Interviewer: The surface this nanobody covers runs from a helix through a loop into a strand, with an acidic loop alongside, on an HMA domain-containing protein from the Terrabacteria group.

The target sequence is: MRKITVKIEGMICPMCESHICDAIRKSFLVRKVTASRKAGEAVILADEPVSHEALKRAVDSTGYRVLQVREEPWQKRSLFHRS

The starting nanobody is: QVQLVESGGGLVQAGGSLRLSCAASGFTGPIYHEAWYRQAPGKEREWVAAIIIGIGETKYADSVKGRFTISRDNAKNTVYLQMNSLKPEDTAVYYCYVQDYTEYWGQGTQVTVSA

The two are predicted to dock like this:
Amino acid sequence: MRKITVKIEGMICPMCESHICDAIRKSFLVRKVTASRKAGEAVILADEPVSHEALKRAVDSTGYRVLQVREEPWQKRSLFHRS
Amino acid sequence: QVQLVESGGGLVQAGGSLRLSCAASGFTGPIYHEAWYRQAPGKEREWVAAIIIGIGETKYADSVKGRFTISRDNAKNTVYLQMNSLKPEDTAVYYCYVQDYTEYWGQGTQVTVSA
Repeated sequence: MRKITVKIEGMICPMCESHICDAIRKSFLVRKVTASRKAGEAVILADEPVSHEALKRAVDSTGYRVLQVREEPWQKRSLFHRS
Repeated sequence: QVQLVESGGGLVQAGGSLRLSCAASGFTGPIYHEAWYRQAPGKEREWVAAIIIGIGETKYADSVKGRFTISRDNAKNTVYLQMNSLKPEDTAVYYCYVQDYTEYWGQGTQVTVSA
């Protein structure tokens, strides 16, 4: 699983967060996407890598400017324990 | 309320074929993704195939490319997984997955491929 962090300029209202998430869901296979105007970023979890250029184009088309795209491996921590 | 009803699993010989179906109902907003995942005994659930609804794009895990085909019947709101050239390593519980603003999972259907 991959974690993708998109730094975004111009998110000033709660509707901005939803609009960005919807644009990403429409174009990319993602398991989870959240956006935070306070952090100035959207965070994406996906099973497969996502094109950074395509992601930037999709977010820019919503009227906000992408400053940076970072991607890193993500592993959900196991919750199982010895009995 | 949202319902996913899976069918088509069973026992099949290696080299055989099965077609899985997942009938979806109760969604009130746009569906973004439809997919199949599978889980073999003692392994983590893994992605198999997906459709990105808005752009009509299909994607496949490397292990199933050329053998499996995901498709959709818009009129029936049903997604299919055609599985050809089945191998014993394809033995797993197969789960239907649908995403609108949240994730929904089917109950799973068993596929067993004997040597």

How do they meet?

Designer: The nanobody's CDR loops cover the stretch from target Arg25 to Arg31, while its framework reaches target Asp47 and Glu48. Numbering is sequential along each chain, not by an antibody scheme. All structures and binding changes here are computed, not measured.

Interviewer: What does Y32D do in the nanobody's CDR1?

Designer: Predicted binding is essentially unchanged, so the starting design remains the parent, the best so far. Tyr32 lies against target Arg25 and Lys26. Aspartate gives up Lys26 but forms a salt bridge with Arg25, perhaps an even trade.

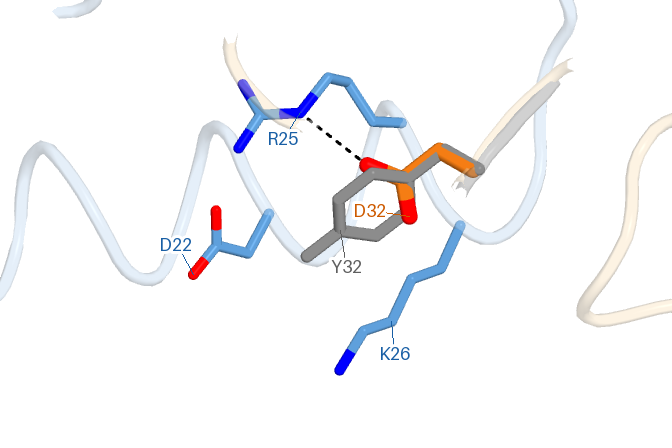
Y32D beside target Asp22, Arg25 and Lys26, with the old side chain gray, the new one orange and target residues blue. These views use one predicted model apiece and draw its polar contacts as dashes; some don't hold up in repeat predictions, and the text doesn't count them.

Interviewer: And H33K with D100E?

Designer: Predicted affinity falls sharply. Binder His33 hydrogen-bonds to the backbone of target Arg25, Phe28 and Val30, whereas Asp100 in CDR3 only grazes Arg25. Lysine probably cannot reproduce the ring's bonding geometry, but the mutant has no reliable placement and neither substitution is isolated.

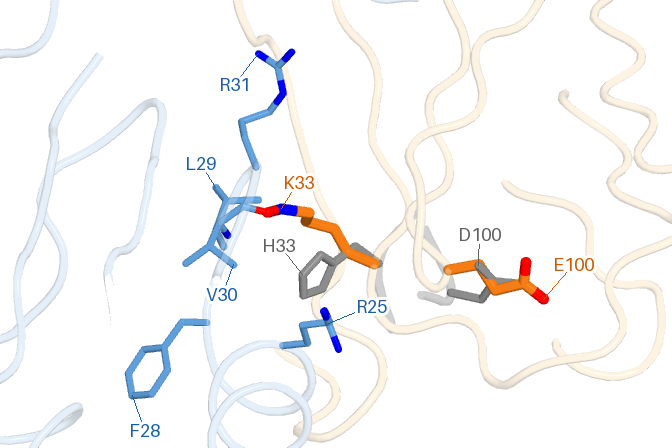
H33K and D100E with target Arg25 and Phe28 through Arg31.

Interviewer: What about H33I with A50K?

Designer: This mutant is predicted to bind far more weakly, and its position is uncertain. Isoleucine cannot make the histidine's side-chain hydrogen bonds, and lysine puts a long, charged chain where CDR2's Ala50 meets target Leu29. Either could be responsible.

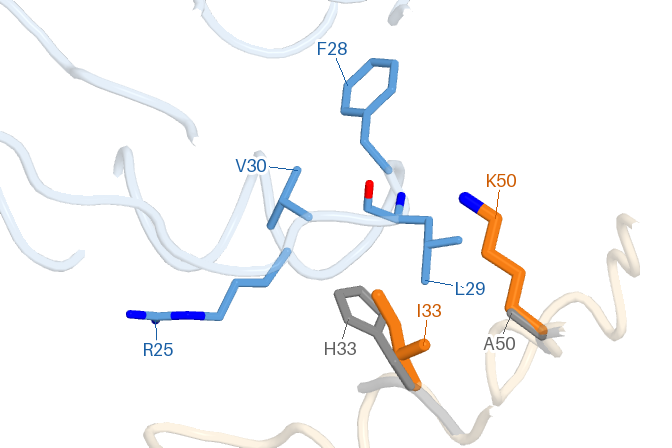
H33I and A50K laid onto the parent's pose, with target Arg25, Phe28, Leu29 and Val30.

Interviewer: How do G54A and Y101G fare?

Designer: Predicted affinity rises, and this mutant becomes the parent. In CDR2, Ala54 rests against target Lys26, which glycine hardly reached. In CDR3, Gly101 loses the tyrosine's faint contact with target Asp22, and binder Tyr32 now settles against that residue. The added methyl, the freed space or both may help.

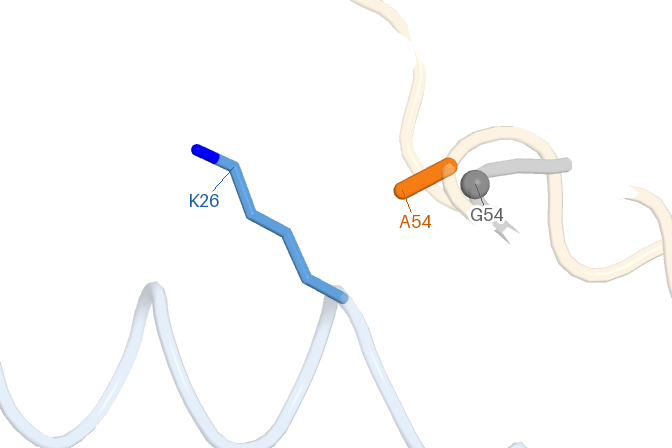
G54A beside target Lys26.

Interviewer: What happens with Y32R?

Designer: Predicted binding is greatly reduced. The parent's Tyr32 hydrogen-bonds to target Asp22 and lies along Arg25 and Lys26. Arginine makes a salt bridge with Asp22 but brings its positive charge close to Lys26, which may outweigh that gain.

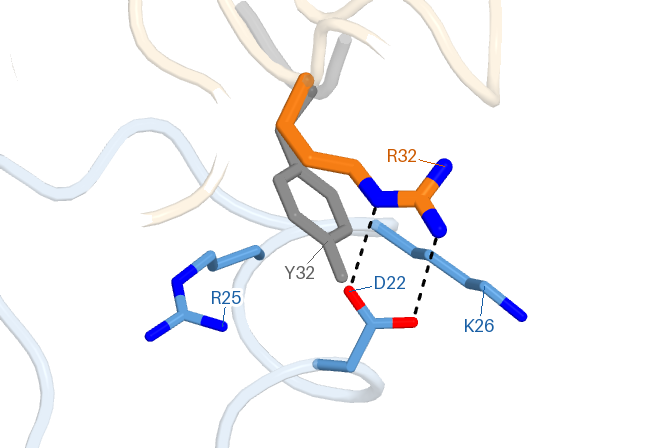
Y32R among target Asp22, Arg25 and Lys26.

Interviewer: And Y32R together with A50L?

Designer: It is far inferior to the parent by the score, with no dependable binding geometry. Y32R is already costly alone, so whether leucine crowds target Leu29 remains open.

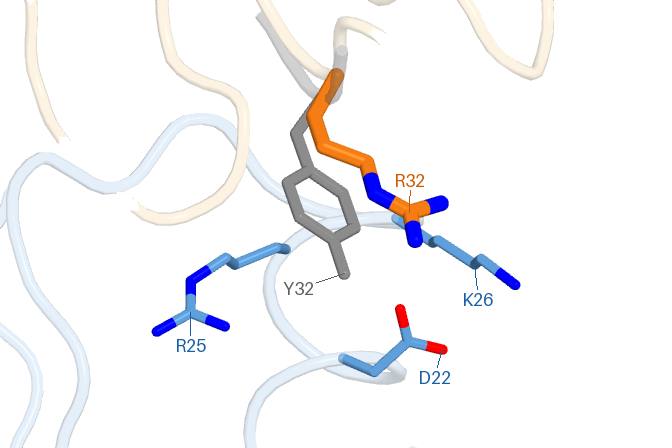
Y32R laid onto the parent's pose near target Asp22, Arg25 and Lys26.

Interviewer: What does I55H do in CDR2?

Designer: Predicted affinity is lower. Ile55 sits against target Ser27, while histidine instead hydrogen-bonds to the backbone of target Lys26. A new polar bond must compete with water, and this one apparently does not repay the lost packing.

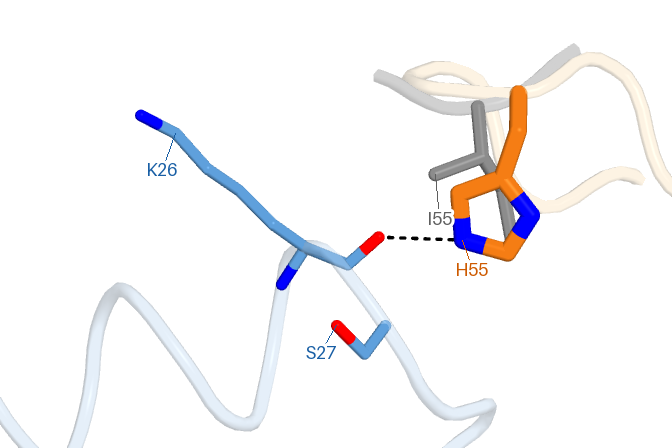
I55H beside target Lys26 and Ser27.

Interviewer: How about Y32I with A54V?

Designer: Predicted affinity drops steeply. Isoleucine lacks the hydroxyl that bonds to target Asp22, and valine may be too bulky beside target Lys26. Without a trustworthy model of this complex, both explanations are tentative.

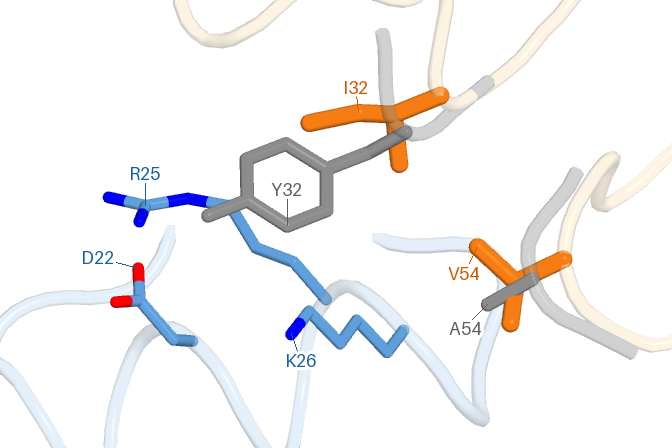
Y32I and A54V with target Asp22, Arg25 and Lys26.

Interviewer: What comes of E103N in CDR3?

Designer: The mutant is predicted to bind much more weakly and cannot be placed with confidence. Glu103 lies against target Arg31 and forms a salt bridge with it. Asparagine is shorter and neutral, suggesting that charge, reach or both matter here.

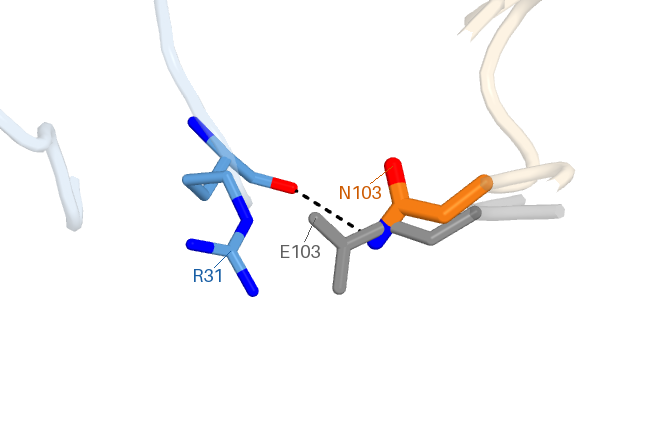
E103N beside target Arg31.

Interviewer: And I52M with I55V?

Designer: Predicted binding is reduced. In CDR2, Met52 keeps the isoleucine's contacts with target Phe28 and Leu29, but both positions lose Ser27, and Val55 merely brushes Lys26. Binder His33 also loses packing against target Val30, as does binder Trp47 against target Asp47, so the loosening seems to spread.

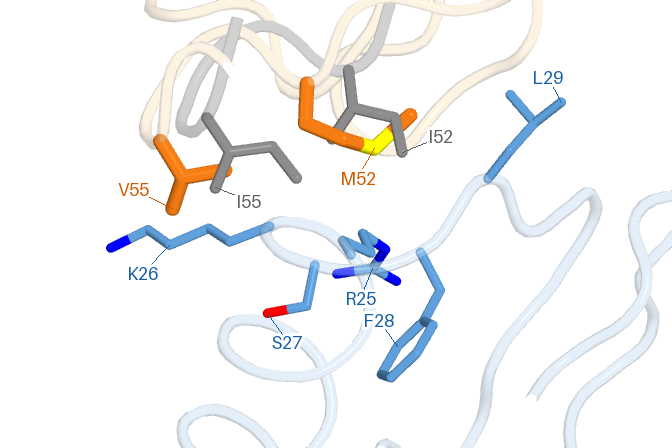
I52M and I55V with target Arg25 through Leu29.

Interviewer: What about Y32N with I52F?

Designer: Predicted affinity is far lower, and no convincing arrangement emerges. Asparagine removes the ring lying on the target helix, while phenylalanine may not fit where Ile52 meets target Ser27, Phe28 and Leu29.

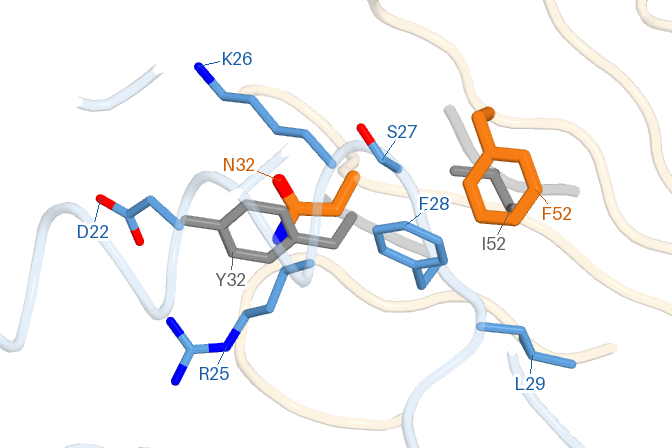
I52F and Y32N with target Asp22 and Arg25 through Leu29.

Interviewer: How does Y32L with I52D compare?

Designer: By the score it is far inferior to the parent, and its contacts are uncertain. Leucine cannot hydrogen-bond to target Asp22, and aspartate would put a charge against nonpolar target Phe28 and Leu29. Their effects cannot be separated.

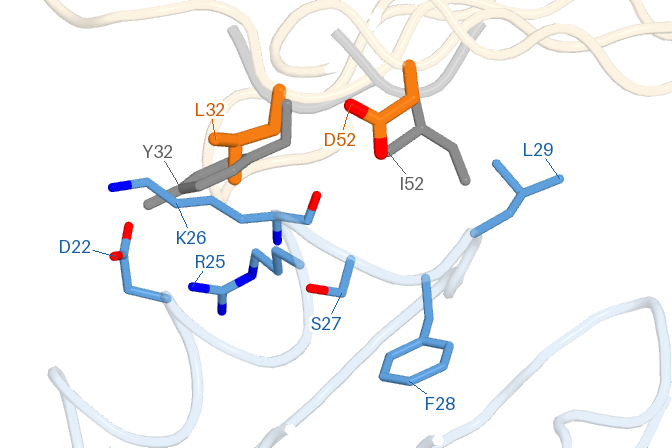
I52D and Y32L laid onto the parent's pose, with target Asp22 and Arg25 through Leu29.

Interviewer: And Y32N alone?

Designer: Predicted affinity falls a long way. Asn32 still touches target Arg25 but loses Asp22 and Lys26, probably because it is too short to span them. This substitution could therefore account for the earlier loss alongside I52F.

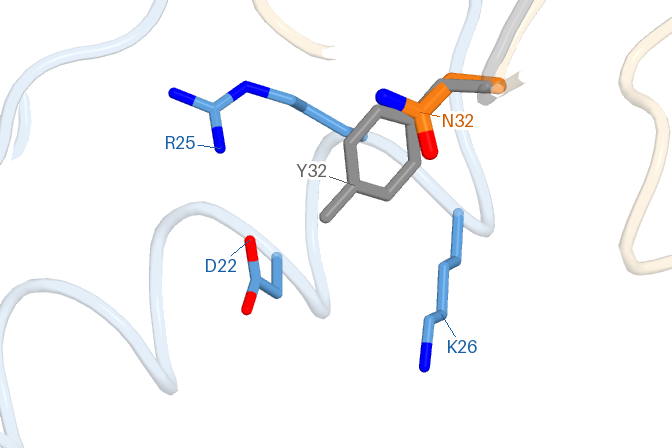
Y32N near target Asp22, Arg25 and Lys26.

Interviewer: What do Y32W and I55S give?

Designer: Predicted binding is much reduced. Trp32 still covers target Asp22, Arg25 and Lys26 but lacks the hydrogen bond to Asp22, and Ser55 leaves target Ser27 without finding a lasting partner. Binder His33 shifts its packing from target Val30 to Phe28. An aromatic ring alone may not suffice, though serine could also explain the loss.

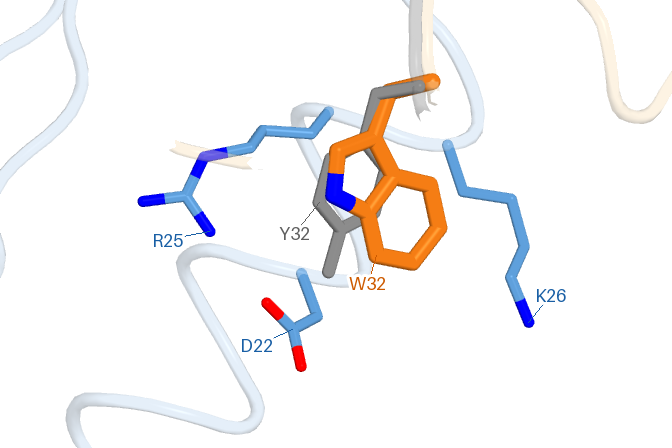
Y32W with target Asp22, Arg25 and Lys26.

Interviewer: What about Q99N in CDR3?

Designer: This mutant is predicted to bind more tightly and becomes the parent. Gln99 hydrogen-bonds to the backbone of target Val30 and Arg31, while the shorter asparagine keeps only the bond to Arg31. The contacts do not explain the gain.

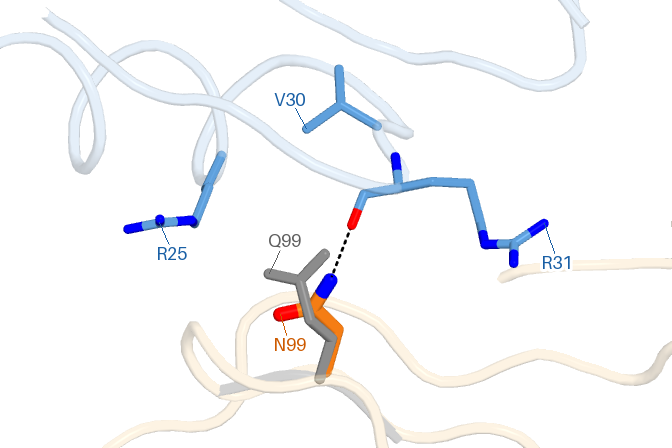
Q99N with target Arg25, Val30 and Arg31.

Interviewer: How does A50M fare?

Designer: Predicted affinity is much lower, with no reliable bound position. Alanine's methyl already touches target Leu29, so there is probably no room for methionine. That fits the losses in the mutants carrying lysine or leucine here.

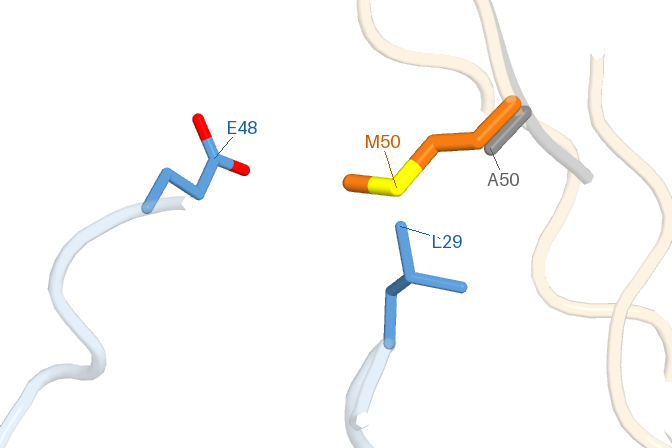
A50M near target Leu29 and Glu48.

Interviewer: And I52L with G101T?

Designer: Predicted affinity falls. Leu52 retains target Ser27, Phe28 and Leu29, and Thr101 makes fuller contact with target Arg25 than glycine does. However, binder His33 loses its packing against Arg25, and binder Asn99 its bond to target Arg31. A local gain may be disturbing its neighbors.

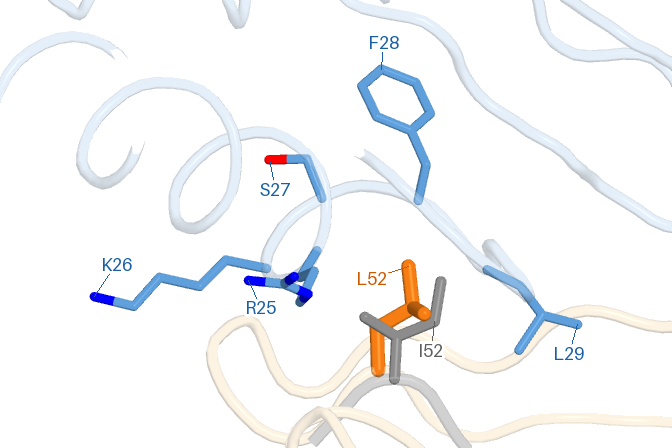
I52L with target Arg25 through Leu29.

Interviewer: Which design is best overall?

Designer: The one carrying G54A, Q99N and Y101G. It is far superior to the start by the score, and its interface is predicted with moderate confidence.

Its sequence is: QVQLVESGGGLVQAGGSLRLSCAASGFTGPIYHEAWYRQAPGKEREWVAAIIIAIGETKYADSVKGRFTISRDNAKNTVYLQMNSLKPEDTAVYYCYVNDGTEYWGQGTQVTVSA

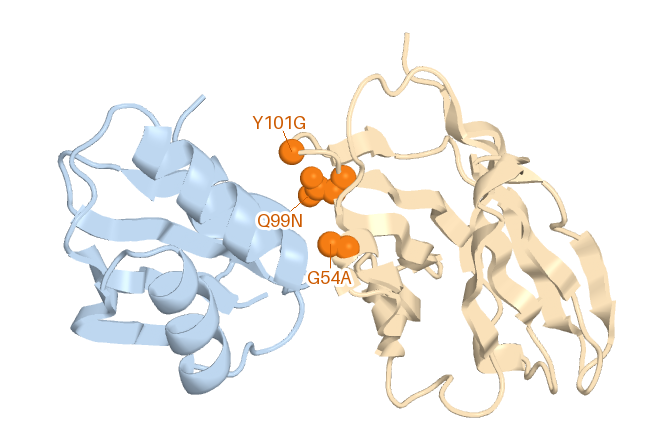
The final complex, with the target pale blue, the binder pale orange and side chains that differ from the start as orange spheres.

Interviewer: What does this target want from a binder?

Designer: The predictions favor polar anchors around a close-fitting nonpolar center. On the binder, Tyr32 offers a ring to the target helix and a hydroxyl to Asp22, His33 bonds to the target backbone, and acidic Glu103 pairs with target Arg31. Asparagine is preferred to glutamine at 99.

Small Ala50 and branched Ile52 cover target Leu29, Ile55 covers target Ser27, and Ala54 with Gly101 is favored as a pair. Framework Tyr37 and Trp47 meet the acidic loop, and binder Tyr97 and Trp105 touch target Arg31, though no substitution tests them.

The predictions argue against replacing Tyr32 once it reaches target Asp22, enlarging Ala50, neutralizing Glu103 or trading Ile55's packing for a polar contact. Changing His33 or Ile52 also looks unfavorable, although that evidence comes only from paired substitutions.